A binder for this site has to solve a problem of mixed chemistry. The target, a putative transcriptional regulator from Cupriavidus, presents helices and loops in which leucine, methionine and tryptophan lie among lysines and arginines. Nonpolar surface has to be covered without leaving charged groups cut off from both water and a partner.

Target sequence: MRPHPFSAYASDTHVLQRGRKLGAEDLQLLLLDMLAQGDGHGYELGKGLEARSGGAYQPSAGVIYPALNGLEQTGLVQAEREGNRKRYRITPAGRERLGTQHERVVLLWTGMRHAARKMEWIRRALAGEPPPDPDGEQGGWLPEFVAARMAMKRALLLRTDADAAEQRRIAAILTRAVAEIDTVPPPAGSQPPSPPMKGSRKHR

Starting minibinder, 73 residues: HNYYGMTRKEFVLNSAIDLVEAMARVLGLRQNEIVQDFLRRAFRYLEIEVPQETIEELIDEIERFFFGSDDDQ

The structures and outcomes described here are all computational predictions, and none has been measured. Each mutant is made from the running best and compared with it. In the starting model, binder helix 1 lies along the target helix that bears Ala115, Met119 and Ile122, while binder Tyr3 and Tyr4 reach the target loops around Pro131 and Trp141.

## Mutant 1: position 56

The replacement p.Glu56Lys comes out far ahead in the prediction. Glu56, in binder helix 3, has no lasting contact with the target, whereas the lysine rests against target Leu126, presumably through its hydrocarbon stem. The binder also resettles: its Val12, Leu19 and Met23 gain contacts with target Leu126, Lys118 and Ala115, respectively, while its Tyr4 leaves target Trp121. The benefit may owe as much to this rearrangement as to the lysine's own contact. This mutant becomes the running best.

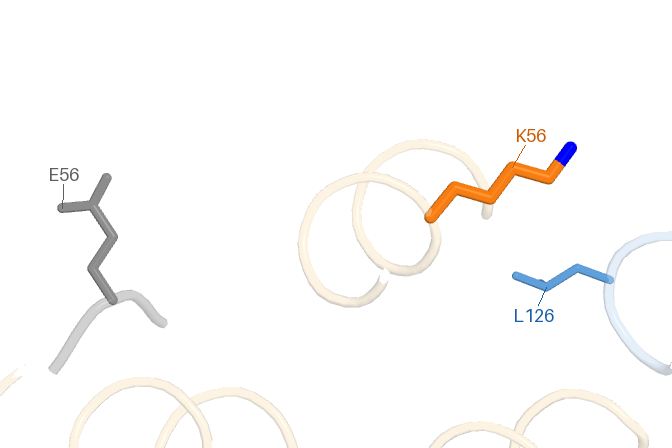
The p.Glu56Lys site beside target Leu126, with the old side chain gray, the new one orange and the target blue. The close-ups each come from a single predicted structure, whose polar contacts are dashed; the text follows the consensus of the predictions, so the two can differ.

## Mutant 2: positions 4, 15 and 67

Together, p.Tyr4Asn, p.Ser15Gly and p.Phe67Leu are predicted to destabilize the complex severely, leaving no reliable placement for the binder. In the running best, Tyr4 touches target Pro131, Trp141, Pro143 and Val146 and hydrogen-bonds to the Trp141 backbone. Binder Ser15 meets target Ile122, and binder Phe67 meets target Ala56, Ala115 and Met119. Every replacement shrinks a contacting side chain, so any could be responsible.

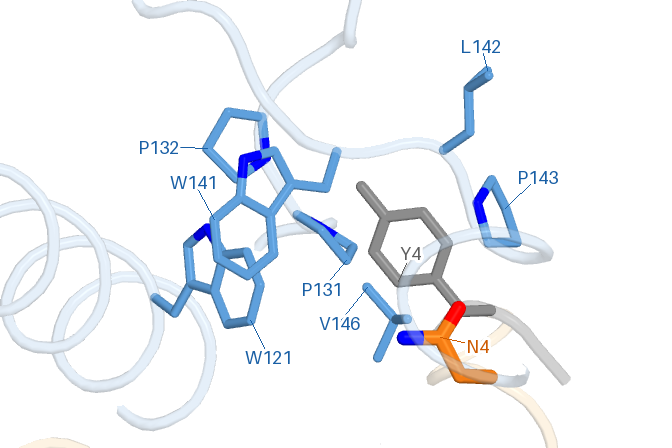
The p.Tyr4Asn site with target Pro131, Trp141, Pro143 and Val146.

## Mutant 3: position 22

With p.Ala22Asp alone, the design falls far behind in the prediction, and its position becomes uncertain. Ala22, on binder helix 1, only grazes target His114. A carboxylate so near the target helix would probably lose water without gaining an adequate partner.

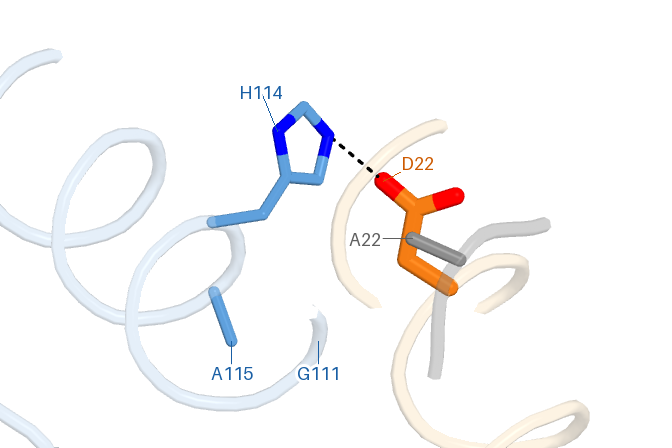
The p.Ala22Asp site with target Gly111, His114 and Ala115.

## Mutant 4: positions 11, 18 and 19

The combination of p.Phe11Met, p.Asp18Arg and p.Leu19Tyr is predicted to be strongly destabilizing and yields no dependable arrangement. All lie in binder helix 1, where Phe11 covers target Trp121, Ala125 and Pro131, Asp18 forms a salt bridge with target Lys118, and Leu19 touches target Ala115, Lys118 and Met119. An arginine facing a lysine suggests repulsion, although losing the phenyl ring or crowding position 19 could also matter.

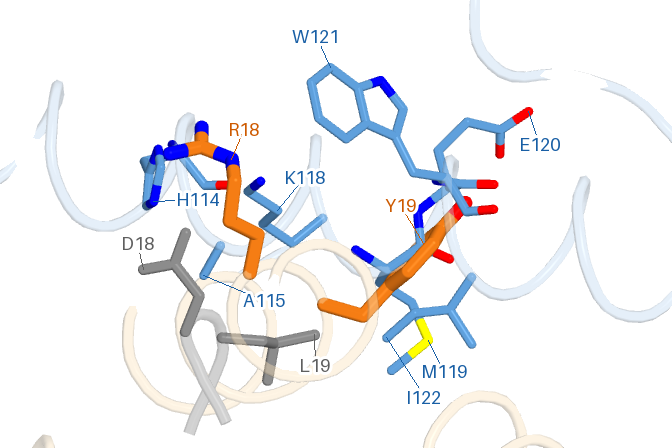
The p.Leu19Tyr and p.Asp18Arg replacements laid onto the earlier pose, near target Ala115, Lys118 and Met119.

## Mutant 5: positions 3, 29 and 38

A mutant carrying p.Tyr3Leu, p.Leu29Trp and p.Phe38Arg comes out far behind in the prediction, with no trustworthy docking. Of the original residues, only Tyr3 steadily engages the target, lying against Ala125 and Pro131 and hydrogen-bonding to the Glu129 backbone. Leucine lacks its ring and hydroxyl, but the other replacements might instead disturb the binder's own fold.

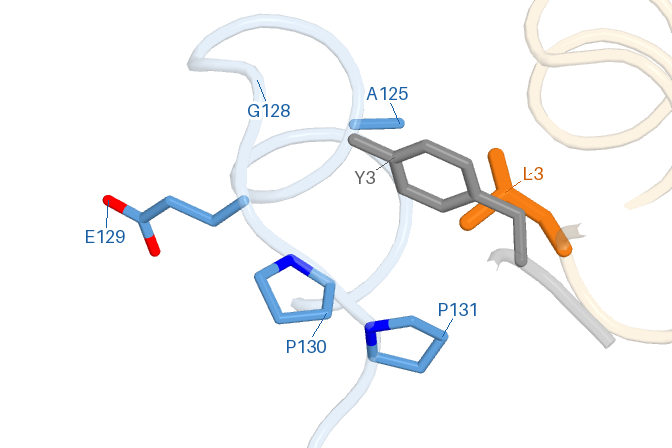
The p.Tyr3Leu site with target Ala125, Glu129 and Pro131.

## Mutant 6: position 25

For p.Arg25Phe, the prediction is a large destabilization. Arg25 in binder helix 1 has no persistent target partner, while the phenylalanine touches target Leu107 and makes a backbone hydrogen bond to target Arg104. However, the binder moves, giving up the contacts that its Val12, Leu19 and Met23 gained in mutant 1. The local gain appears to cost a better fit elsewhere.

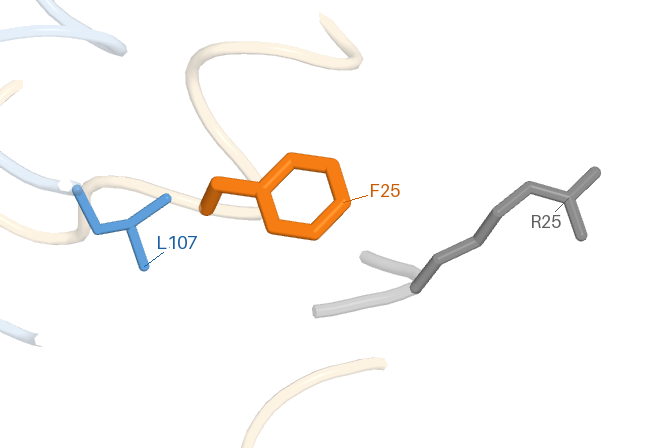
The p.Arg25Phe site beside target Leu107, with the old binder laid onto the new pose.

## Mutant 7: positions 17, 27 and 65

Combining p.Ile17Leu, p.Leu27Thr and p.Phe65Pro puts the design far behind in the prediction. Position 17 stays clear of the target. Thr27 trades the leucine's contact with target Leu22 for one with target Gly23 and a hydrogen bond to target Asp26, and Pro65 newly meets target Arg20. The same Val12, Leu19 and Met23 contacts vanish as the binder shifts. Proline may also distort binder helix 3, though its effect is not isolated.

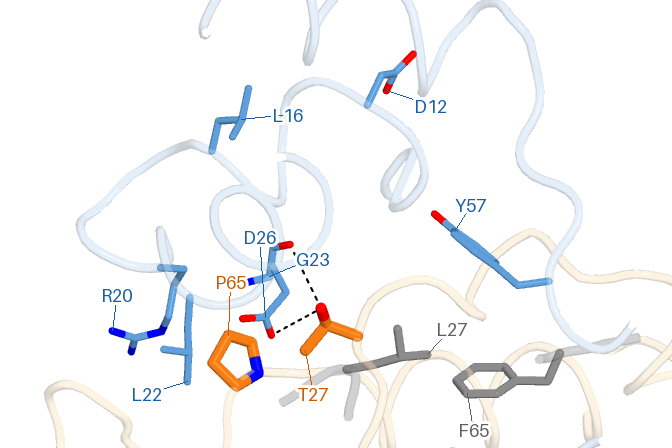
The p.Leu27Thr and p.Phe65Pro sites with target Arg20, Leu22, Gly23 and Asp26.

## Mutant 8: positions 18, 48 and 59

The set p.Asp18Glu, p.Ile48Thr and p.Ile59His is predicted to stabilize the complex. Longer than aspartate by a methylene, Glu18 keeps the salt bridge to target Lys118, adds bridges to target Arg149 and Lys153, and hydrogen-bonds to target His114. Loop position 48 remains out of contact, and His59 retains target Ile122 but loses Leu126. As the binder adjusts, its Tyr4 regains target Trp121, while its Lys56 leaves target Leu126. The glutamate's reach is the likeliest explanation, but the credit cannot be divided. All three replacements enter the running best alongside Lys56.

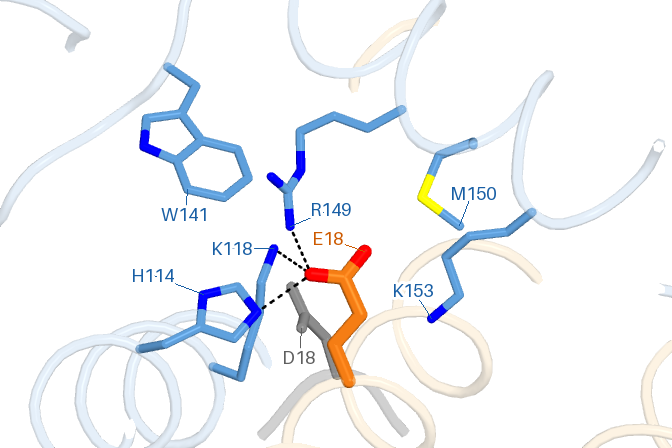
The p.Asp18Glu site with target His114, Lys118, Arg149 and Lys153.

## Mutant 9: position 18

Introducing p.Glu18Pro sends the design far behind in the prediction, and no convincing complex emerges. Proline offers no charge to target Lys118, Arg149 or Lys153, and it lacks the amide hydrogen that binder helix 1 needs. Either defect could account for the result.

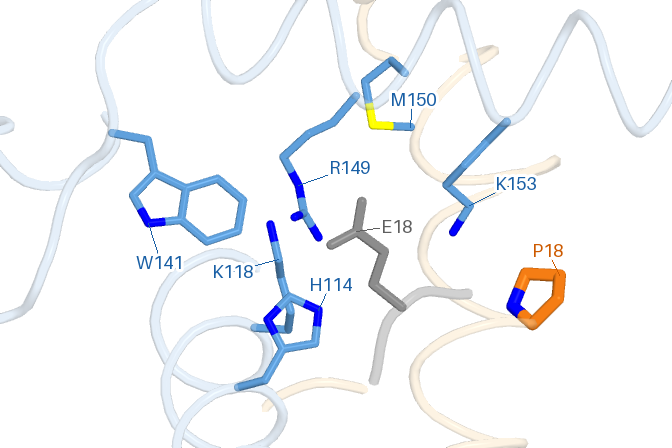
The p.Glu18Pro replacement laid onto the earlier pose, near target His114, Lys118, Arg149 and Lys153.

## Mutant 10: positions 11, 17 and 19

Severe destabilization is predicted for p.Phe11Trp, p.Ile17Glu and p.Leu19Ile, and the binder cannot be placed with assurance. Tryptophan may be too bulky for Phe11's seat against target Trp121, Ala125 and Pro131, and β-branched isoleucine may fit target Ala115 and Met119 less well than leucine. Binder Ile17 only brushes target Lys153, and a potential charge partner there does not rescue the combination.

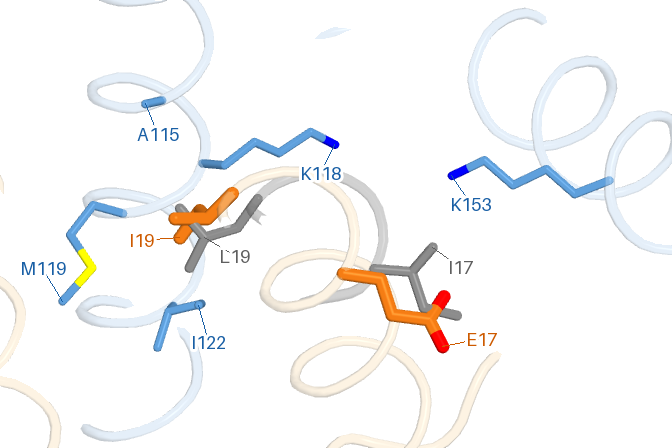
The p.Leu19Ile and p.Ile17Glu sites with target Ala115, Met119 and Lys153.

## Mutant 11: positions 21, 22 and 71

With p.Glu21Lys, p.Ala22Tyr and p.Asp71Asn, the design trails far behind in the prediction. Reversing the charge at binder position 21 removes a salt bridge to target Lys153. Tyr22 touches target Gly111 and His114 where alanine touched His114 and Ala115, and loop residue Asn71 merely skims target Arg18. The displaced binder also loses the hydrogen bond from its Glu18 to target His114. Charge reversal and added bulk are both plausible causes.

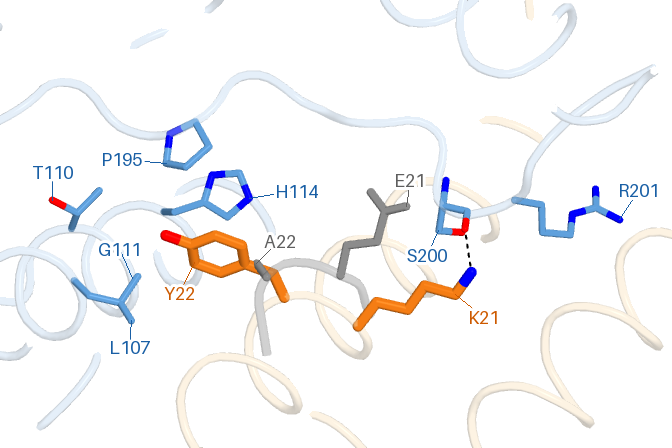
The p.Ala22Tyr and p.Glu21Lys sites, with target Leu107, Gly111 and His114 among the residues drawn.

## Mutant 12: position 59

The replacement p.His59Tyr comes out about level in the prediction. Either ring rests against target Ile122 from binder helix 3, suggesting some tolerance here. A new hydrogen bond from binder Tyr4 to the backbone of target Pro132 brings no clear advantage, and the running best keeps His59.

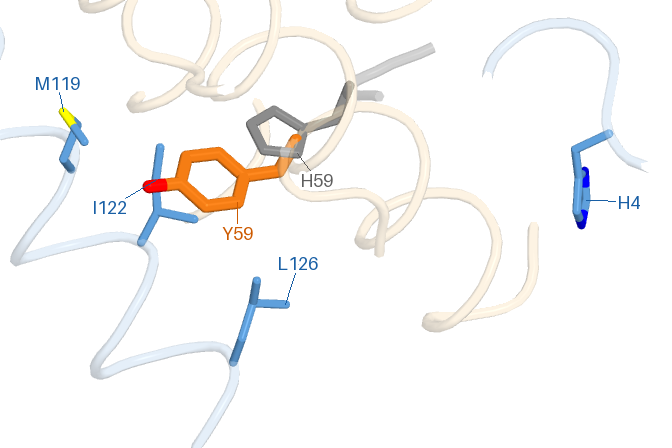
The p.His59Tyr site with target Met119, Ile122 and Leu126.

## Mutant 13: positions 18, 19 and 26

Jointly, p.Glu18Asp, p.Leu19Phe and p.Val26Asp are predicted to destabilize the complex greatly. The shorter Asp18 retains only target Lys118, while Phe19 adds that lysine to its contacts with target Ala115 and Met119. Asp26 preserves the backbone hydrogen bond to target Arg104 but loses valine's packing against target Gly111 and Met112. Since an earlier running best carried Asp18, the other replacements probably contribute to so large a loss.

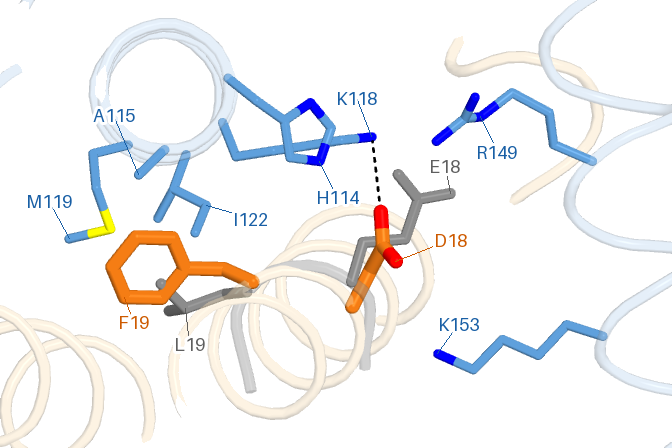
The p.Glu18Asp and p.Leu19Phe sites with target Ala115, Lys118, Met119, Arg149 and Lys153.

## Mutant 14: positions 21, 25 and 66

The prediction places p.Glu21Asp, p.Arg25Phe and p.Phe66Glu far behind. Asp21 keeps its charge but apparently cannot reach target Lys153, and Phe25 scarcely meets target Leu107, against which Arg25 now lies. Position 66 touches the target in neither form, yet as the binder shifts, its helix 3 residues His59 and Phe67 leave target Ile122 and Met119. Phe25 has already fared poorly alone, so the other replacements are hard to judge.

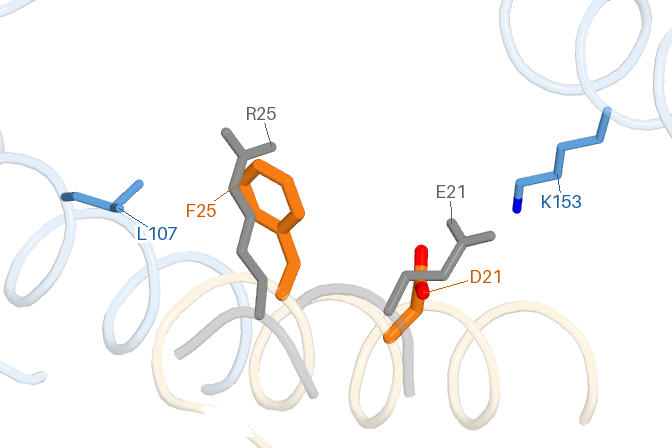
The p.Arg25Phe and p.Glu21Asp sites with target Leu107 and Lys153.

## Mutant 15: position 16

On its own, p.Ala16Leu is predicted to destabilize the complex. Leucine turns a glancing contact between binder helix 1 and target Ile122 into full packing, but the binder moves and its Tyr4 loses target Trp121 and Trp141, including the backbone hydrogen bond. The larger side chain seems to act as a wedge.

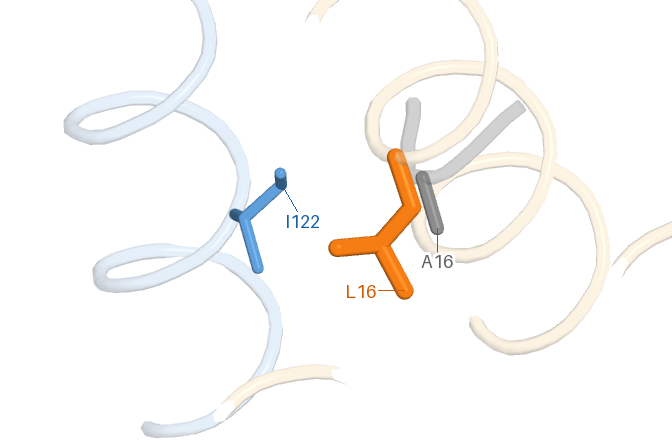
The p.Ala16Leu site beside target Ile122.

## Mutant 16: positions 18, 21 and 69

A mutant bearing p.Glu18Tyr, p.Glu21Tyr and p.Ser69Val comes out behind in the prediction. Tyr18 lies against target Lys118 and Tyr21 against target Leu157, but the glutamates' salt bridges are gone. Loop residue Val69 only brushes target Arg18, and binder Tyr4 loses its packing with target Trp121 and Trp141. Aromatic contact appears to be an incomplete substitute for charge pairing here.

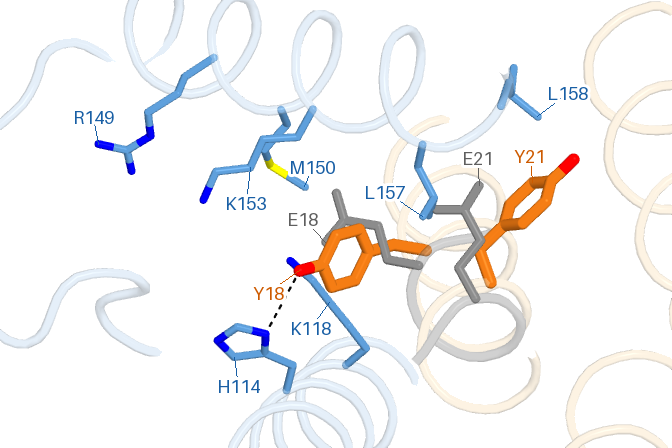
The p.Glu18Tyr and p.Glu21Tyr sites with target Lys118, Arg149, Lys153 and Leu157.

## What the target asks of a binder

The best design overall is mutant 8, carrying p.Asp18Glu, p.Ile48Thr, p.Glu56Lys and p.Ile59His. It comes out far ahead of the start in the prediction, with a confidently modelled interface.

Final sequence: HNYYGMTRKEFVLNSAIELVEAMARVLGLRQNEIVQDFLRRAFRYLETEVPQETIKELHDEIERFFFGSDDDQ

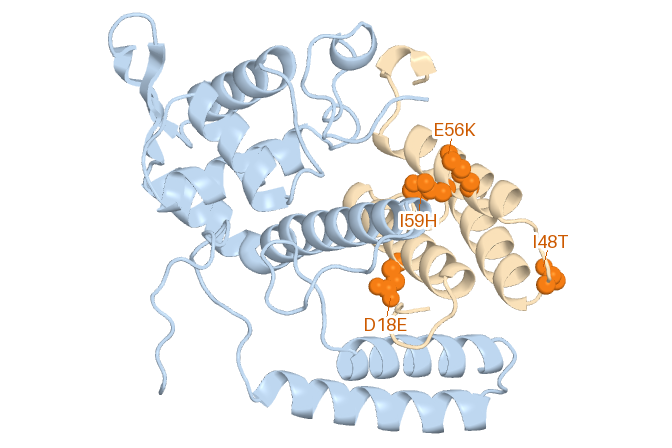
The whole final complex, with the target pale blue, the binder pale orange and side chains that differ from the start as orange spheres.

The predictions favor an interface carried by binder helix 1 and the loop before it. Aromatic Tyr3, Tyr4 and Phe11 cover the region around target Trp121, Pro131 and Trp141, and aliphatic Leu19 and Val26 follow the target helix from Met119 to Gly111. Long acidic side chains at binder positions 18 and 21 meet the basic cluster of target Lys118, Arg149 and Lys153. These preferences rest largely on contacts and combined replacements.

Single replacements argue more directly for alanine at binder positions 16 and 22, arginine over phenylalanine at 25, lysine over glutamate at 56, and either histidine or tyrosine at 59. The predictions disfavor proline at 18, a carboxylate at 22, and hydrophobic replacements that gain a local contact while pulling the rest of the binder out of place.